Side-chain replacements in a nanobody against a nuclear transport factor 2 family protein

The target, a nuclear transport factor 2 family protein from Betaproteobacteria, had this sequence: MGFKRDSGSSADVSLIKALVRNQFESLTWTREKEADWDGFADTFLPGASLFPAARPVKPQTVDQFVDRMKRLRAEGKLATFEETPLGCEIRVFGNVAVAFVACEMLENGSTTTRDVSAAVLVRDHDRWCIVAQAWDSETETRKIPADLAVREAQ

The binder, a nanobody of 125 residues, began as: QVQLVESGGGSVQAGGSLRLSCAASGQTDSIFAMGWFRQAPGKEREGVAALATRDGDTYYADSVKGRFTVSLDNAKNTVYLQMNSLKPEDTALYYCAALGEDRFSKLLVEYYDYWGQGTQVTVSA

Residues are numbered sequentially along each chain, not by an antibody scheme. The target site combined helical residues (Phe65, Arg68, Met69, Arg71, Leu72), strand residues (Phe81, Met105, Glu107, Asp115) and loops bearing Ala54, Arg55, Lys77 and Thr139. The binder's CDR3 met the helical and strand surfaces, while its CDR2 lay against the loops around Arg55 and Thr139.

All structures, and all judgments of whether binding rose, fell or held, came from computation rather than measurement. Each step altered the baseline, the best design up to that point.

The first step made the CDR2 replacement Y59N, and predicted affinity fell sharply. The binder's Tyr59 had packed against the target's Thr139, and the variant had no reliable pose. Asparagine probably offered too little surface to replace the ring.

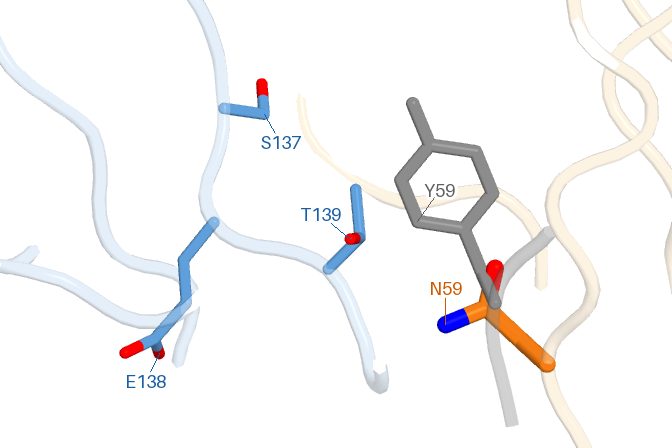
Y59N near Ser137, Glu138 and Thr139, with the old side chain gray, the new one orange and target residues blue. Here and below, any dashes link polar atoms that lie close in one sampled model; the description keeps to bonds found in a majority of the models.

Once D102R was made in CDR3, the modelled grip was far looser than the baseline's. Asp102 had rested on the target's Ala54. No dependable pose emerged, but a long, positive arginine may have been unwelcome near the target's Arg55.

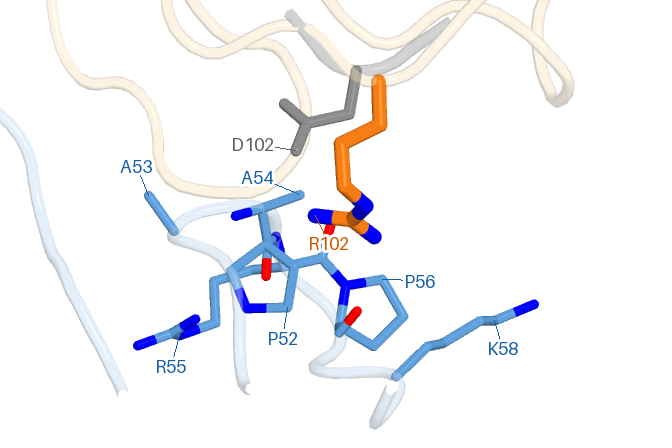
D102R laid onto the earlier pose, near target Pro52, Ala54 and Arg55.

With Y59E, the binder was expected to bind much worse, and it could not be placed with confidence. Two different polar side chains had now failed to substitute for tyrosine, suggesting that the ring's packing on the target's Thr139 mattered.

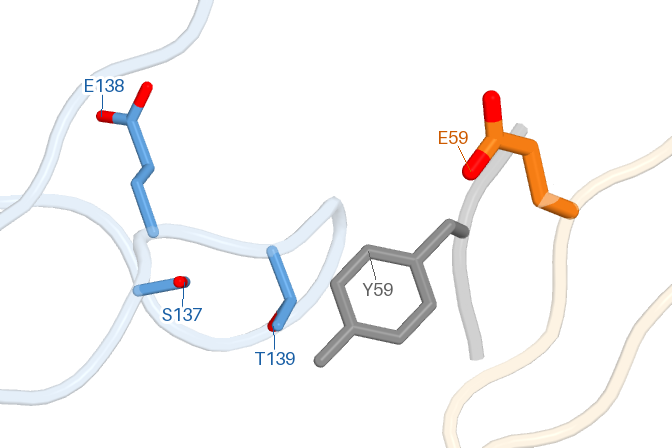
Y59E beside target Ser137, Glu138 and Thr139.

Predicted affinity for the CDR3 variant Y111R dropped steeply. Tyr111 had packed on the target's Leu72 and Glu107 and hydrogen-bonded to the latter. Arginine could in principle pair with Glu107, but no credible pose formed, perhaps because the ring was missed or the target's Lys77 repelled the new charge.

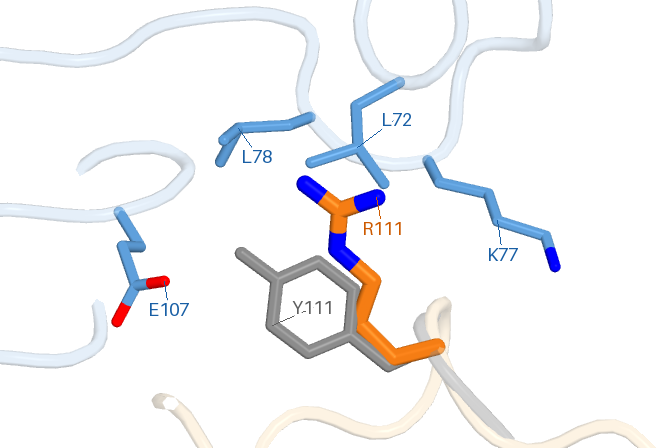
Y111R laid onto the earlier pose, among target Leu72, Lys77, Leu78 and Glu107.

The CDR2 replacement R54E raised computed binding. Both the old arginine and the new glutamate packed against the target's Arg55 and Pro56, so the likely benefit was the removal of a positive charge beside Arg55. This variant became the baseline.

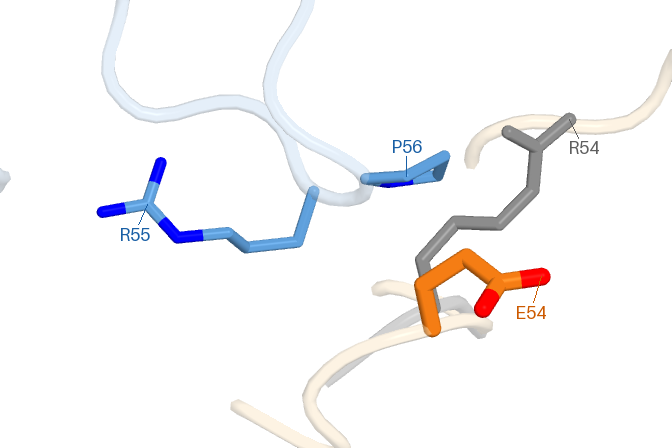
R54E beside target Arg55 and Pro56.

The next step introduced E110V in CDR3, and predicted affinity worsened. Glu110 had lain against the target's Lys77. The binder now adopted a different pose, with Val110 packing on the target's Met69, Leu72, Leu78 and Glu107 and forming backbone hydrogen bonds to Arg68 and Glu107. These contacts belonged to a rearranged complex and did not add up to an advantage.

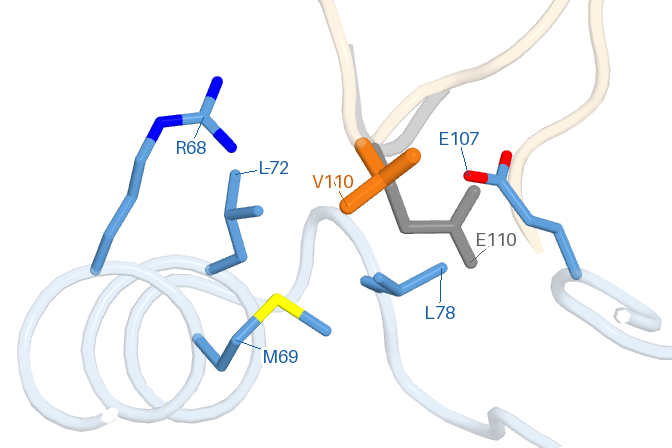
E110V with the old binder laid onto the new pose, near target Arg68, Met69, Leu72, Leu78 and Glu107.

After R103Q in CDR3, the modelled grip was about as tight as before. Arg103 had packed on the target's Leu72 while sitting near the like charges of Arg68 and Lys77. Glutamine kept the packing and shed the charge, but the binder's Tyr111 lost its packing on Leu72 and Lys77, possibly cancelling the gain. The baseline was retained.

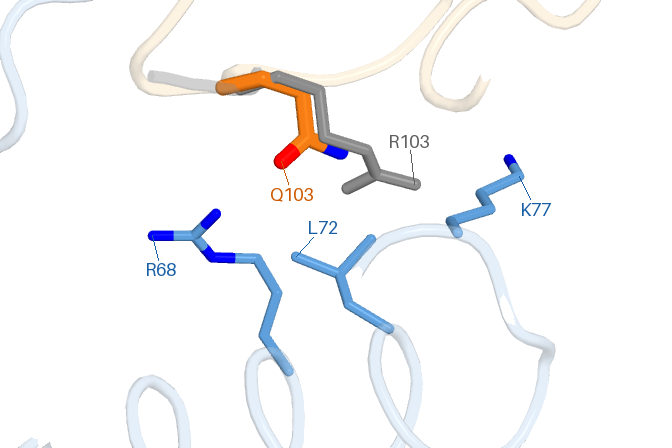
R103Q near target Arg68, Leu72 and Lys77.

With D102Q, expected binding was much worse. In this baseline Asp102 packed on the target's Ala54 and made a backbone hydrogen bond to Arg68. The variant gave no trustworthy pose, leaving the cause unexplained.

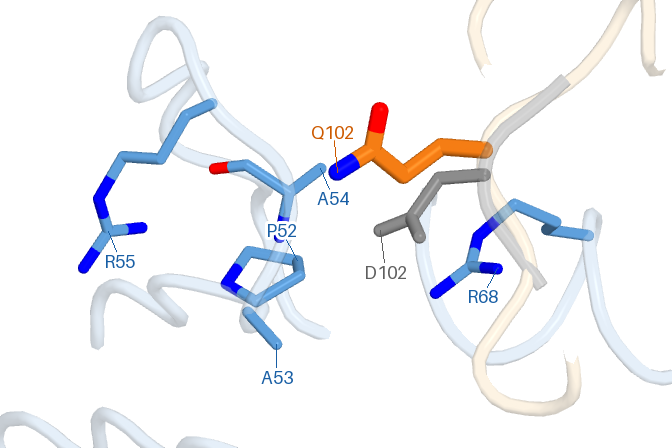
D102Q laid onto the earlier pose, near target Ala54, Arg55 and Arg68.

For the variant combining F32M, D55S, T58L and F104K, predicted affinity went far down, and no convincing complex formed. Phe32 in CDR1 had packed on the target's Ala54, whereas Asp55 and Thr58 in CDR2 only grazed the target. Phe104 in CDR3 had filled a hydrophobic pocket made by the target's Phe65, Met69, Phe81 and Met105. Burying a lysine there would plausibly be costly, although this step could not isolate the effect.

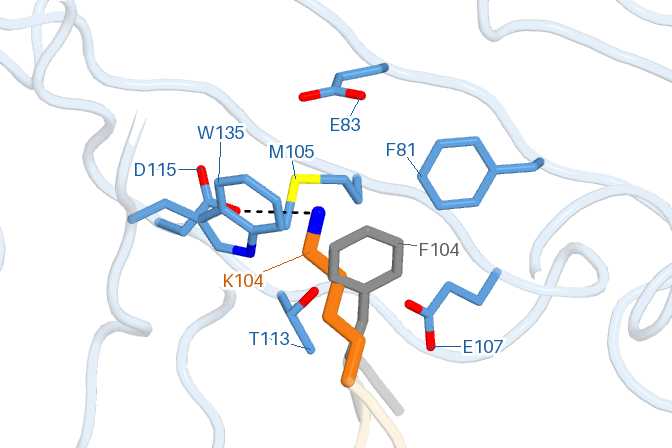
F104K near target Phe81, Met105, Glu107 and Asp115.

Together, the CDR3 replacements D102E, F104Y, Y111S and D113Q left computed binding far below the baseline, with the pose unresolved. They lengthened the side chain beside the target's Ala54, added a hydroxyl to the pocket residue, removed the ring by Leu72 and Leu78, and neutralized the salt-bridge partner of Lys77. Any of these could have contributed.

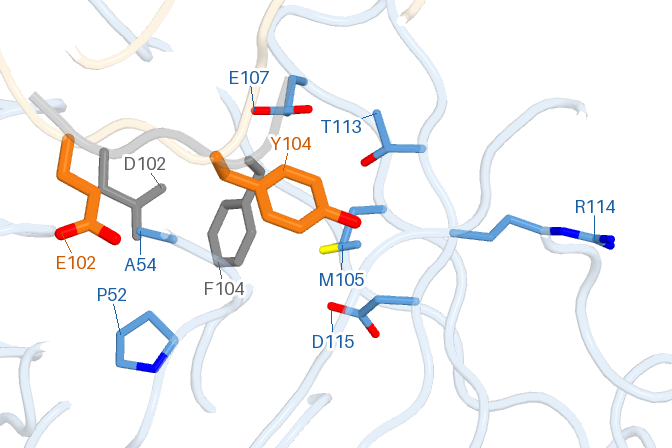
F104Y and D102E laid onto the earlier pose, near target Ala54, Met105, Glu107 and Asp115.

The following step combined E54G, G100L, D102Q and F104W, and predicted affinity improved. Trp104 kept the phenylalanine's pocket contacts and added a hydrogen bond to the target's Asp115, as an indole NH can. Gln102 retained the contacts with the target's Ala54 and Arg68 and added packing on Pro52 and Arg68. Gly54 only brushed the target's Arg55, and Leu100, like the glycine before it, made no lasting contact. Elsewhere, the binder's Ser105 gained a backbone hydrogen bond to Glu107, while its Asp55 came near the like charge of Asp136.

Tryptophan was an attractive explanation, but no single replacement could be credited. D102Q had fared badly alone, so its effect evidently depended on its companions. All four were carried into the new baseline.

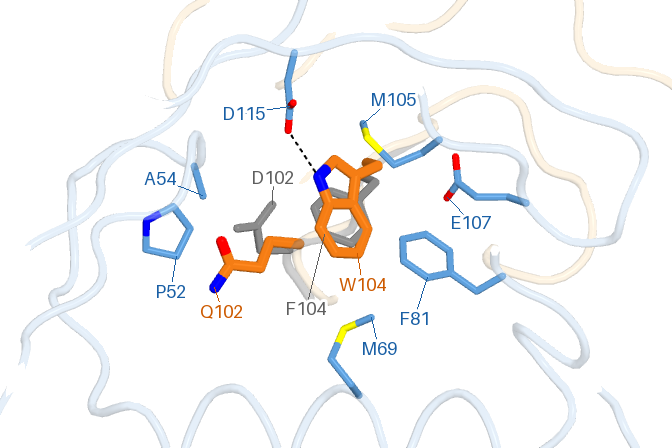
F104W and D102Q among target Pro52, Ala54, Met69, Phe81, Met105 and Asp115.

Once D55Q, Q102N, L108Q and Y111F were made, the modelled grip loosened greatly and the pose became uncertain. The binder's Asp55 had packed on Arg55, and its Leu108 had only skimmed the target. Asparagine shortened the side chain that reached the target's Pro52 and Arg68, and phenylalanine lacked the hydroxyl suited to bonding with Glu107. Their separate costs remained unknown.

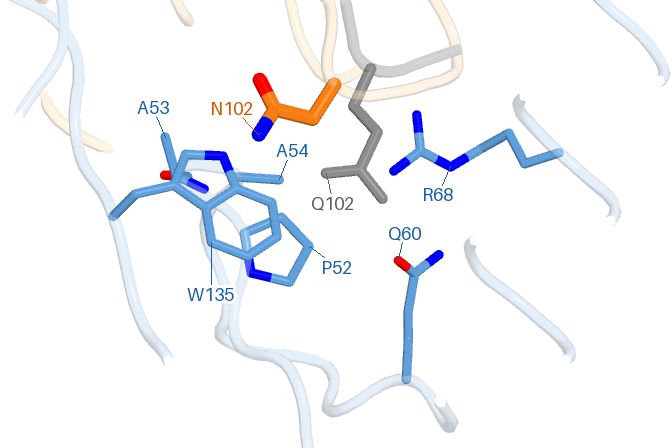
Q102N near target Pro52, Ala54 and Arg68.

With E110V applied to this newer baseline, the binder was expected to bind far worse, and no reliable pose appeared. Valine had thus been unfavorable in two backgrounds, suggesting that an acidic side chain suited the neighborhood of the target's Lys77 better than a branched hydrophobic one.

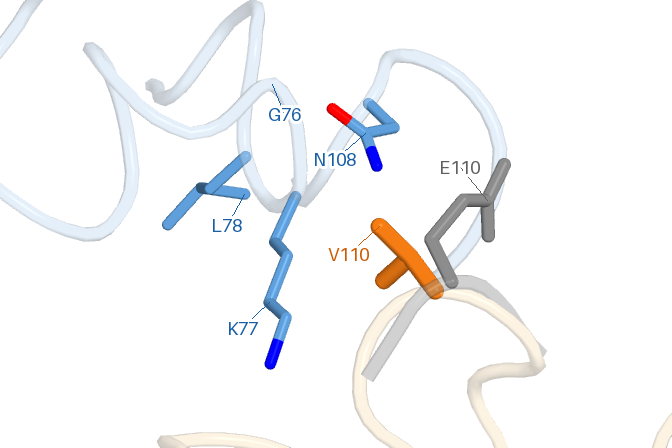
E110V laid onto the earlier pose, near target Lys77, Leu78 and Asn108.

Predicted affinity for the CDR2 variant carrying D55E, D57E, T58V and Y59D fell steeply. Glu57 preserved the packing on the target's Thr139 and the salt bridge to Arg142. However, Glu55 lost hold of Arg55, Asp59 gave up the tyrosine's packing on Thr139, and both Val58 and Asp59 merely grazed Glu140. Farther away, the binder's Phe32 left the target's Ala54, and Gln102 traded its Pro52 packing and Arg68 hydrogen bond for a bond to the Ala54 backbone. The result agreed with the earlier losses at position 59, though several changes were involved.

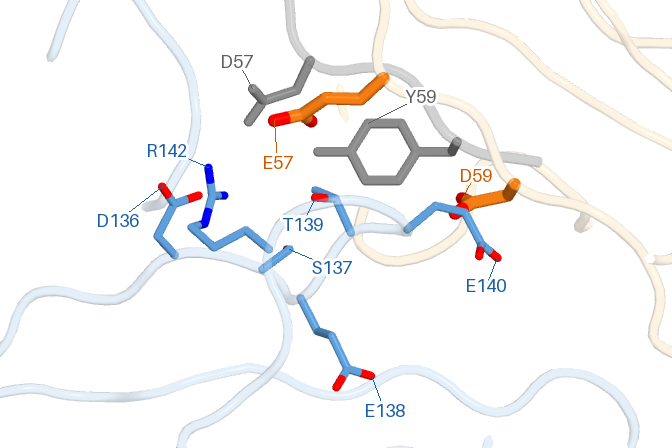
D57E and Y59D near target Asp136, Thr139, Glu140 and Arg142.

The set G54E, W104Y, L108H and Y111F sent computed binding far down, with no well-defined pose. Glutamate had been acceptable at binder position 54 before, and Leu108 made little contact. Suspicion therefore fell on exchanging the indole that reached the target's Asp115 and on deleting the hydroxyl facing Glu107, though neither was tested alone.

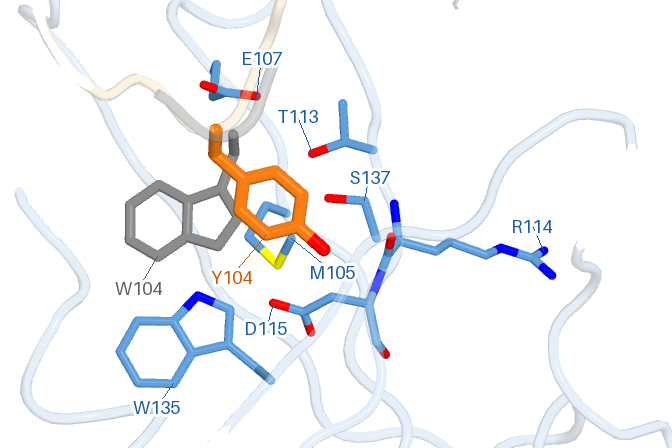
W104Y laid onto the earlier pose, near target Met105, Glu107, Asp115 and Trp135.

Another step introduced S105L in CDR3, and predicted affinity worsened greatly. Ser105 had formed a backbone hydrogen bond to the target's Glu107. Leucine has the same backbone groups, so its bulk may have displaced the loop, but there was no dependable pose to confirm this.

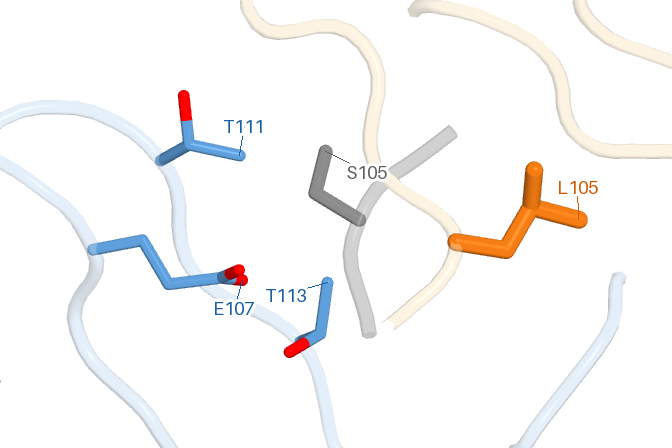
S105L laid onto the earlier pose, near target Glu107, Thr111 and Thr113.

Once R103Y was made, the modelled grip was tighter than the baseline's. Tyrosine removed the positive charge near the target's Arg68 and Lys77 and extended the packing from Leu72 to Lys77 and Leu78. The binder's Glu101 gained a salt bridge to Arg68 and packing on Leu72, and Trp104 gained a backbone hydrogen bond to Glu107. In exchange, Gln102 stopped packing on Pro52 and Arg68, and Glu110 on Lys77. Since neutral glutamine had made little difference in an earlier baseline, the ring's packing probably mattered beyond charge removal. The replacement was kept.

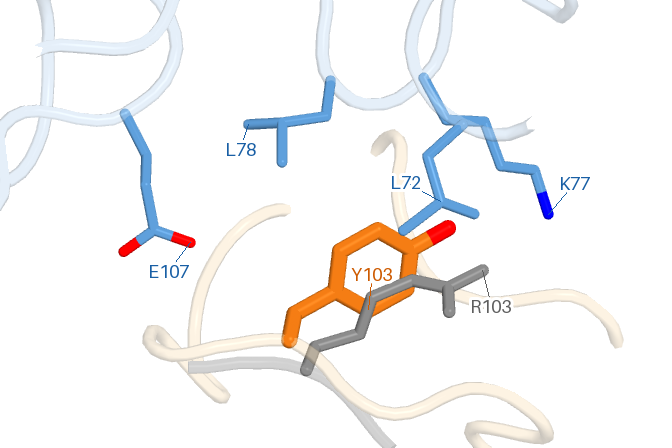
R103Y among target Leu72, Lys77, Leu78 and Glu107.

This design was the best overall, with a confidently modelled interface and far better predicted binding than the start. It carried R54G, G100L, D102Q, R103Y and F104W: QVQLVESGGGSVQAGGSLRLSCAASGQTDSIFAMGWFRQAPGKEREGVAALATGDGDTYYADSVKGRFTVSLDNAKNTVYLQMNSLKPEDTALYYCAALLEQYWSKLLVEYYDYWGQGTQVTVSA

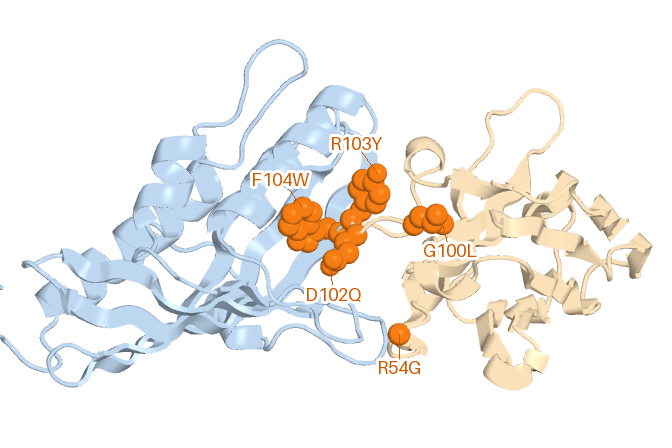
The final complex, with the target pale blue, the binder pale orange and side chains that differ from the start as orange spheres.

The predictions favored an interface built around aromatic side chains. At binder position 104, tryptophan filled the hydrophobic pocket and bonded to the target's Asp115. Tyrosines at 103 and 111 covered the patch formed by the target's Leu72, Lys77 and Leu78, with Tyr111 also bonding to Glu107, and Tyr59 rested on Thr139. Around them, the binder's Glu101 paired with Arg68 and Arg71, Asp113 with Lys77, Asp57 with Arg142, and framework Lys65 with Glu140, although these salt bridges were not tested individually.

The predictions also favored keeping a small serine at binder position 105 and glutamate rather than valine at 110, and accepted glutamine at 102 only alongside other changes. They weighed against arginine at 54, 102, 103 and 111, all near basic target residues, and against smaller polar side chains at 59. Lysine and tyrosine at 104 appeared only in unfavorable combinations, making tryptophan the best-supported choice for the pocket.